Nanobody design against the phosphomevalonate dehydratase small subunit

The target is the small subunit of phosphomevalonate dehydratase from Methanosarcina mazei.

Target sequence: MIPIKFKGRTISRGCAEGEVLISRDPISFLGSVDPRTGIVVEEKHSLAGKSIKGKVLVFPHGKGSTVGSYVMYQLKKNEAAPAAIINLETEPIVAVGAIISEIPLVDMLEKDPYEFLKDGDTVLVNGSEGYIELLKQGEGQAKK

Starting nanobody, numbered sequentially rather than by an antibody scheme: QWQLVESGGGLVQAGGSLRLSCTASGFTSRLALAGWYRQTAGNEREWVAFIFDGGETVYADSVKGRFTISRDNAKNTVYLQMNSLKPEDTAVYYCAAIAEANLRKLHWGQGTPVTVSS

A model of the two together, with the target as the first chain:
Amino acid sequence: MIPIKFKGRTISRGCAEGEVLISRDPISFLGSVDPRTGIVVEEKHSLAGKSIKGKVLVFPHGKGSTVGSYVMYQLKKNEAAPAAIINLETEPIVAVGAIISEIPLVDMLEKDPYEFLKDGDTVLVNGSEGYIELLKQGEGQAKK
Amino acid sequence: QWQLVESGGGLVQAGGSLRLSCTASGFTSRLALAGWYRQTAGNEREWVAFIFDGGETVYADSVKGRFTISRDNAKNTVYLQMNSLKPEDTAVYYCAAIAEANLRKLHWGQGTPVTVSS
């Protein structure tokens, strides 16, 4: 039986839920994500061709340019931003971007998210209270 | 030794103006991004404004139209012009910045108190 709630660290306040989009590849918001559409355009990224819009986006940390915070803000203005973010440990560029874009973000979960989350799960991210909640397990590529 | 040094805080009447400055001293690298947070007693710090290396600016809704952030890259200095001040703007204001030499560290100033009296 999977626990429903997992505590973590608040990086950006707010509460949102959505379908999980998860990757072990770091994300560079500058160059890897089209700020108009939310589509991942970096060809070798595990999420290439997928949209982050409205998702609970799970990745270990950001990579690349200091402009990435502003790209996250552009995503929000274009209504193409993720609904929320989960990281292993958030670096300052992503943290600033999430905060100014009002995208809830929790990191440093008490349990490794890669052990219990998969694409298609539905998760609530409560950045204001510092936890996530697994609401529904997905039927995508699930086994047994 | 490096540090962020704020100045320009103080006591001002509602409707008045103040200009905060934040200078990066002892840094050998340019600031990649810089901004301001503020903190009232008993509350967490909240962001106020940020300015990016390309000159783009973002503001919290509570200060849009009243505050203007700017930077002078030659002096490694960031400014916050605060107009039409309200008693609700009373807080300790903190400069925060990320240097190009280490993008994984957010540096903080010591804070400068601003009091807006009615």

All structures and binding effects described here are computed, not measured.

1. The edit is alanine 32 to threonine, in the binder's CDR1. The candidate ranks slightly higher than the starting design and becomes the baseline. Ala32 only rests against target Thr66, whereas Thr32 brings a hydroxyl group and forms a hydrogen bond with that residue, which probably accounts for the small gain. Binder Leu33 also comes into contact with target Thr66, while binder Leu103 leaves it.

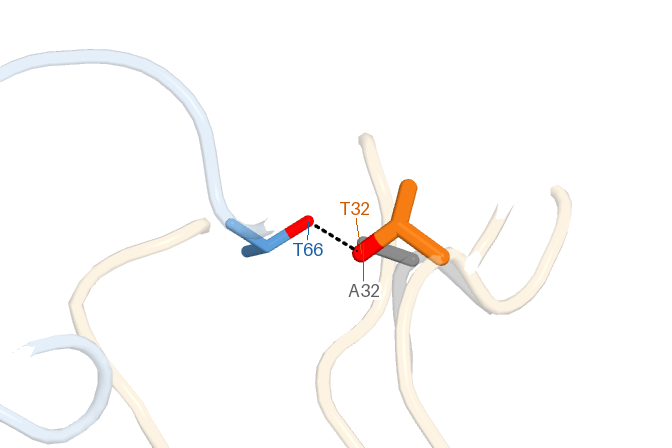
Alanine 32 to threonine beside target Thr66, with the old side chain in gray, the new one in orange and the target in blue. The close-ups each come from a single predicted structure, whose polar contacts are dashed; the text follows the consensus of the predictions, so the two can differ.

2. Two edits come together: valine 58 to methionine in CDR2 and leucine 106 to valine in CDR3. The pair ranks far worse, and the baseline stands. Before the change, Val58 lies against target Tyr70, Tyr73 and Ile100, and Leu106 against target Pro92. The candidate cannot be placed reliably on the target, so its contacts are unknown. The longer methionine may crowd its site, or the shorter valine may fall short of the target, but the two effects cannot be separated.

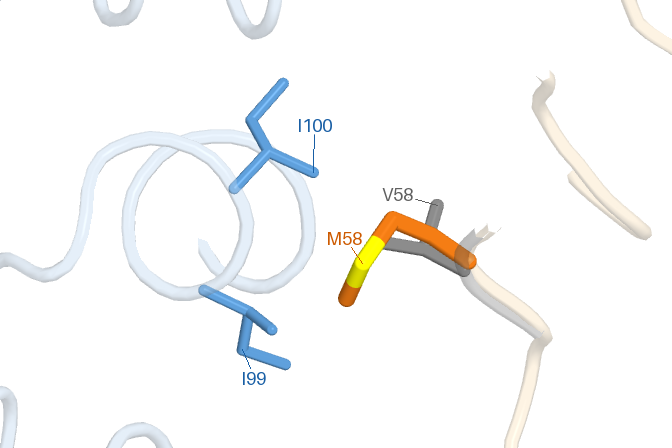
Valine 58 to methionine with target Ile99 and Ile100, the old binder superimposed on the new pose.

3. This candidate combines phenylalanine 52 to tryptophan in CDR2 with leucine 106 to tyrosine in CDR3. It is predicted to bind much more tightly, and both edits enter the baseline. Trp52 keeps the phenylalanine's contacts with target Ser69, Tyr70 and Ile100 and extends to Thr66 and Val67. It also forms a hydrogen bond to the backbone of target Thr66, something an indole NH can do and a phenyl ring cannot. Tyr106 stays on target Pro92 and reaches Val96 as well. Both larger side chains appear to cover more of the target, though this candidate does not show how the credit divides.

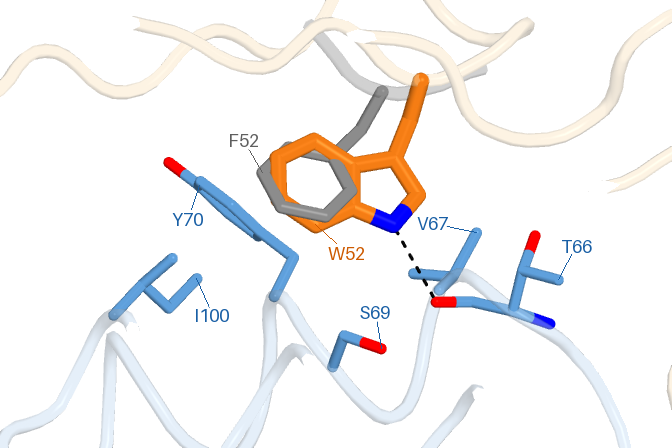
Phenylalanine 52 to tryptophan among target Thr66, Val67, Ser69, Tyr70 and Ile100.

4. In CDR1, the edit is leucine 33 to isoleucine. It is predicted to impair binding severely and is not kept. Leu33 touches target Thr66 and Val96, while Ile33 reaches only Thr66. Nearby, binder Thr32 loses its hydrogen bond, and Trp52 no longer packs against target Thr66 and Val67. New hydrogen bonds, from binder Trp47 to the backbone of target Ile99 and from Trp52 to target Ser69, do not make up for this. Isoleucine branches closer to the backbone than leucine, which may disturb how its neighbours settle around target Thr66.

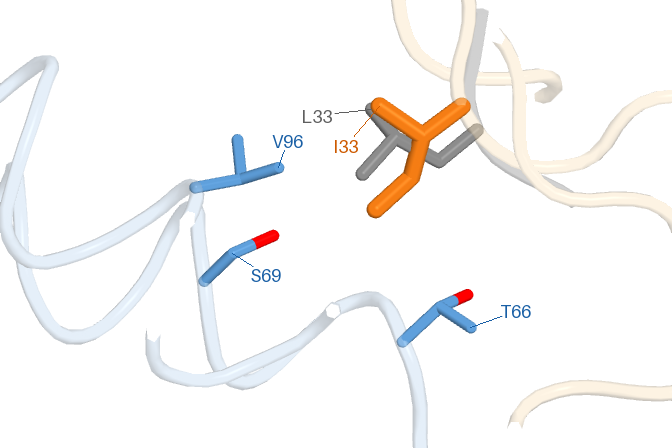
Leucine 33 to isoleucine with target Thr66, Ser69 and Val96.

5. Both edits fall in CDR2: phenylalanine 50 to tyrosine and tryptophan 52 to lysine. The candidate underperforms the baseline in silico by a wide margin, so neither is carried forward. In the baseline, Phe50 sits on target Val96 and Ile100, and Trp52 spans the surface from Thr66 to Tyr70 along with Ile100. The edited binder has no trustworthy modelled pose. An added hydroxyl and a flexible, charged chain could each suit this largely nonpolar surface poorly, but neither edit can be singled out.

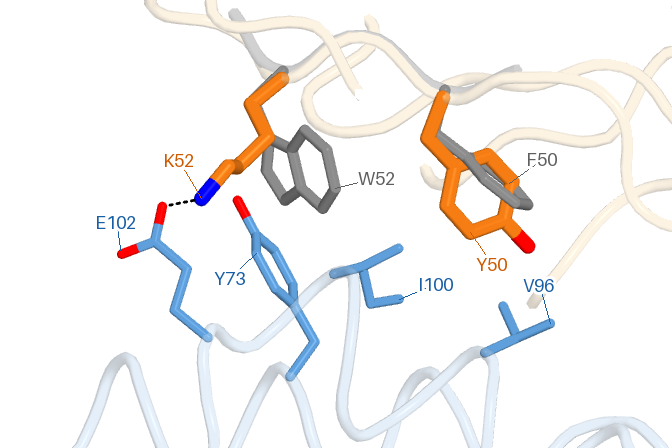
Tryptophan 52 to lysine and phenylalanine 50 to tyrosine with target Tyr73, Val96, Ile100 and Glu102, the old binder overlaid on the new pose.

6. The candidate changes tyrosine 106 to glutamate in CDR3. It is predicted to bind far more weakly, and Tyr106 stays. The tyrosine lies across target Pro92 and Val96, whereas the glutamate retains only Pro92. Target Thr66 also loses its hydrogen bond with binder Thr32 and its packing with Leu33 and Trp52, although binder Leu103 returns to it and Trp52 gains a hydrogen bond to target Ser69. A likely cost is that the carboxylate gives up water beside nonpolar residues that offer it no partner.

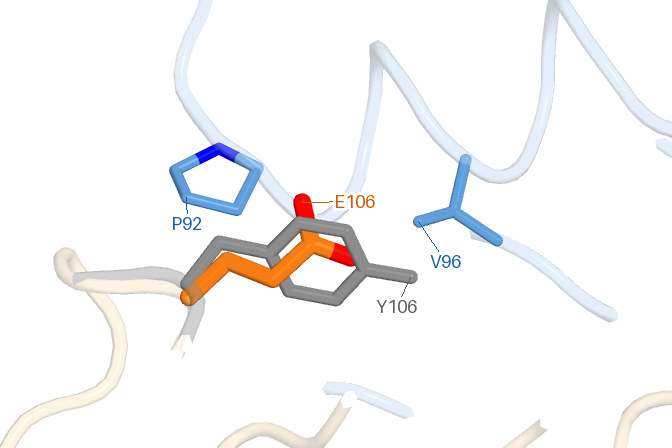
Tyrosine 106 to glutamate next to target Pro92 and Val96.

7. The edit is phenylalanine 50 to leucine, in CDR2. This candidate ranks slightly better and takes over as the baseline. Phe50 contacts target Val96 and Ile100, and the smaller Leu50 keeps only Ile100. Binder Ile98 and Tyr106 also come away from target Pro92. Since contacts are only lost, they do not explain the gain, but the result suggests that position 50 does not need an aromatic ring.

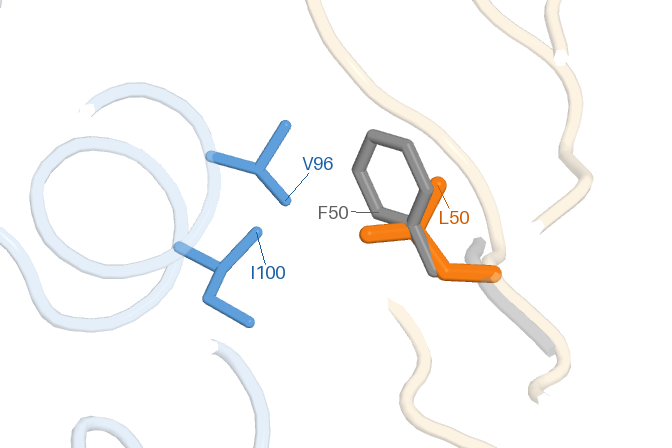
Phenylalanine 50 to leucine with target Val96 and Ile100.

8. Changing tryptophan 52 to phenylalanine restores the starting residue at this CDR2 position. The candidate ranks lower, so the baseline keeps Trp52. Phe52 still meets target Ser69 and Tyr70, but it gives up Thr66, Val67 and Ile100, along with the backbone hydrogen bond. Because binder Tyr106 is unchanged, the comparison shows that tryptophan contributes in its own right, probably through its larger ring system and its NH donor.

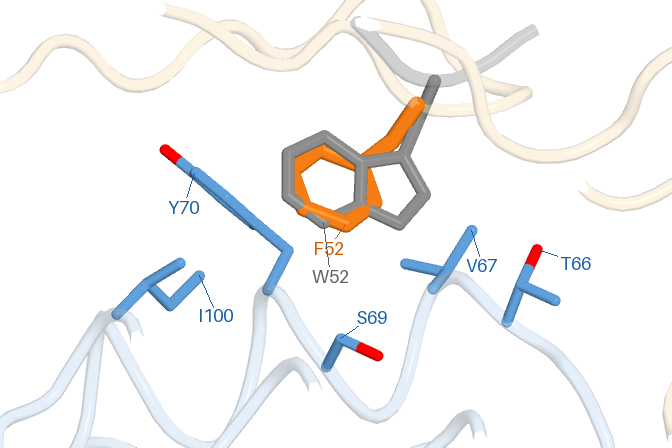
Tryptophan 52 to phenylalanine among target Thr66, Val67, Ser69, Tyr70 and Ile100.

9. CDR3 takes two edits, isoleucine 98 to leucine and tyrosine 106 to alanine. Together they are predicted to impair binding greatly, and both are dropped. Ile98 contacts target Thr66, whereas Leu98 lies against Pro92 instead. Ala106 loses the tyrosine's hold on target Val96 and finds no lasting contact of its own. The hydrogen bond from binder Thr32 disappears too, as does the salt bridge between the binder's framework Glu44 and target Arg13. Removing the ring is a plausible cause, but the edit at position 98 may share the blame.

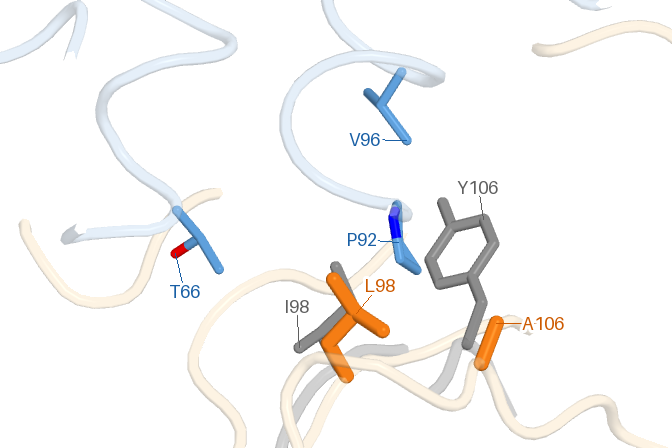
Isoleucine 98 to leucine and tyrosine 106 to alanine with target Thr66, Pro92 and Val96.

10. Here the edit is tryptophan 52 to histidine, in CDR2. The result ranks far lower, leaving the baseline as it is. His52 touches target Val67 and Tyr70 and forms hydrogen bonds to Ser69 and the Tyr70 backbone, but it lacks the tryptophan's contacts with Thr66 and Ile100. Elsewhere, binder Thr32 loses its hydrogen bond, Leu33 leaves target Val96 and Ile98 shifts off target Thr66. Binder Asp61 also approaches target Glu102, which carries the same charge. Polar bonds from a small ring seem a poor substitute for the broad packing of tryptophan.

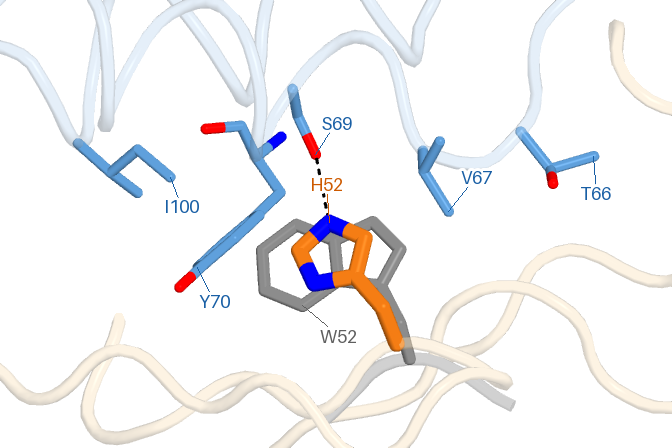
Tryptophan 52 to histidine among target Thr66, Val67, Ser69, Tyr70 and Ile100.

11. The candidate changes arginine 104 to valine in CDR3. It ranks about level with the baseline, which retains Arg104. The arginine only grazes target His61, Glu91 and Pro92, and the valine is similarly marginal against Glu91 and Pro92. Trading a long, charged side chain for a short, nonpolar one to so little effect suggests that this position lies at the rim and contributes little, despite the nearby target glutamate.

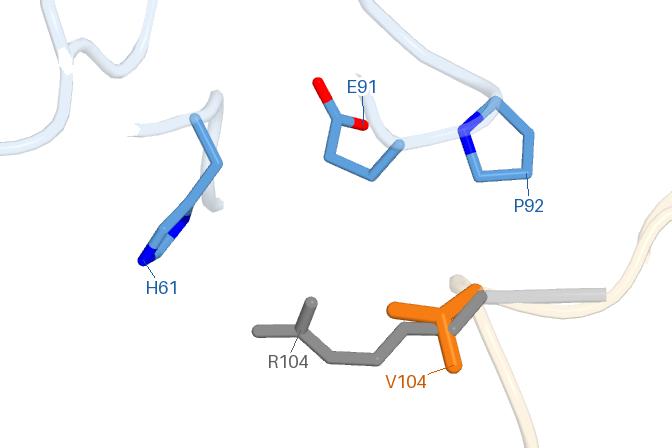
Arginine 104 to valine near target His61, Glu91 and Pro92.

12. In CDR1, the edit is threonine 32 to histidine. The candidate is predicted to bind much more weakly and is set aside. His32 still forms a hydrogen bond to target Thr66 but does not pack against it as the threonine does. Binder Trp52 loses its packing there as well, and binder Asp61 moves close to the negatively charged target Glu102, while Tyr106 regains target Pro92. A hydrogen bond alone is apparently not enough, and the imidazole may be too bulky for a close fit.

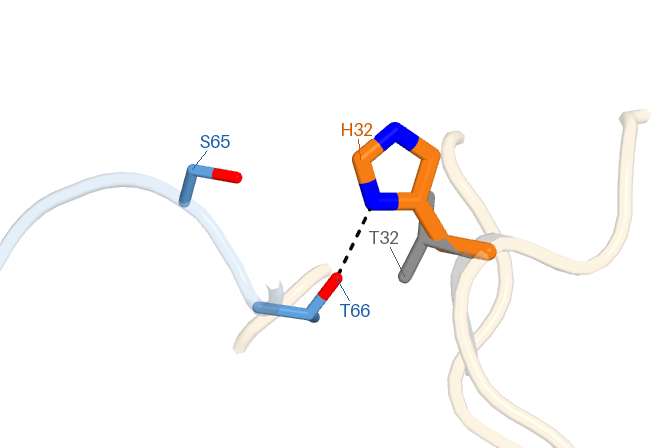
Threonine 32 to histidine beside target Ser65 and Thr66.

13. The edit is valine 58 to tryptophan, in CDR2. In silico it underperforms heavily, so Val58 remains in the baseline. The valine nestles against target Tyr70 and Tyr73, while the tryptophan variant yields no dependable pose from which to read contacts. There may be too little room beside these tyrosines for a large side chain. That would also fit the methionine in candidate 2, although that candidate carries a second edit.

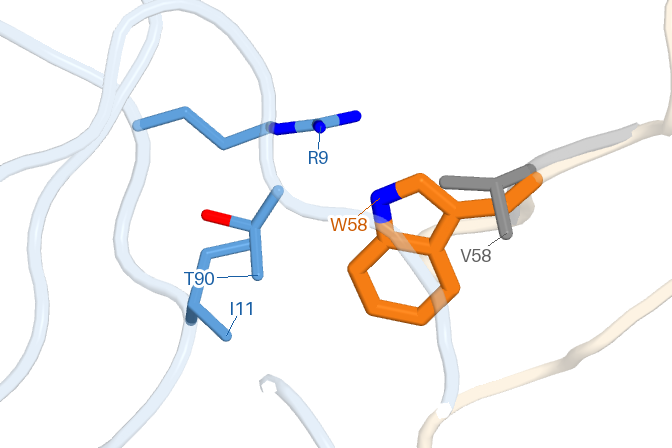
Valine 58 to tryptophan with target Arg9, Ile11 and Thr90, the old binder superimposed on the new pose.

14. Changing threonine 32 to alanine restores the starting residue in CDR1. The candidate ranks worse, and Thr32 is retained. Ala32 still touches target Thr66 but cannot form the side-chain hydrogen bond. Added packing of binder Glu44 against target Arg13, and of binder Ile98 and Tyr106 against target Pro92, does not offset the loss. Together with candidates 1 and 12, this suggests that position 32 does best with a side chain that is both small and able to form a hydrogen bond.

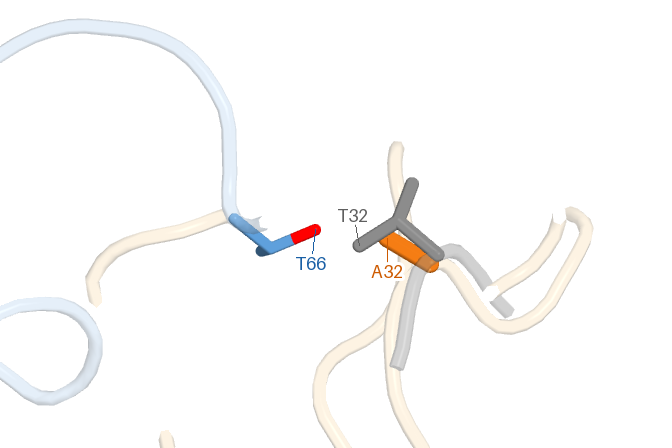
Threonine 32 to alanine beside target Thr66.

The best design overall is candidate 7, which is predicted to bind far more tightly than the starting nanobody and has a confidently modelled interface. It carries alanine 32 to threonine, phenylalanine 50 to leucine, phenylalanine 52 to tryptophan and leucine 106 to tyrosine.

Final sequence: QWQLVESGGGLVQAGGSLRLSCTASGFTSRLTLAGWYRQTAGNEREWVALIWDGGETVYADSVKGRFTISRDNAKNTVYLQMNSLKPEDTAVYYCAAIAEANLRKYHWGQGTPVTVSS

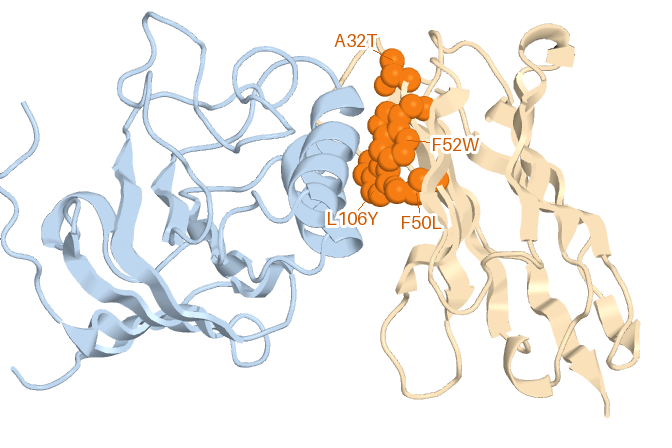
The whole final complex, with the target in pale blue, the binder in pale orange and the side chains that differ from the start as orange spheres.

The predictions favor a binder that fits closely around target Thr66 and covers the helical surface formed by Val67, Ser69, Tyr70, Tyr73, Val96 and Ile100. At binder position 52 they prefer tryptophan, which combines broad packing with a hydrogen bond to the target backbone. They also favor a small hydrogen-bonding threonine at 32, leucine at 33 and tyrosine at 106 against target Val96, and a compact valine at 58 against the target tyrosines. At 50, leucine on target Ile100 has a slight edge over phenylalanine, while 104 accepts arginine or valine. Binder Glu44, Trp47, Glu56 and Ile98 complete the modelled interface, meeting target Arg13, Ile100, Tyr70 and Thr66 respectively, though none is tested alone.

On the binder, the predictions disfavor smaller rings at 52, alanine or histidine at 32, isoleucine at 33, a bulky side chain at 58 and glutamate at 106. Where an edit loosens the fit around target Thr66, new hydrogen bonds elsewhere are not predicted to compensate.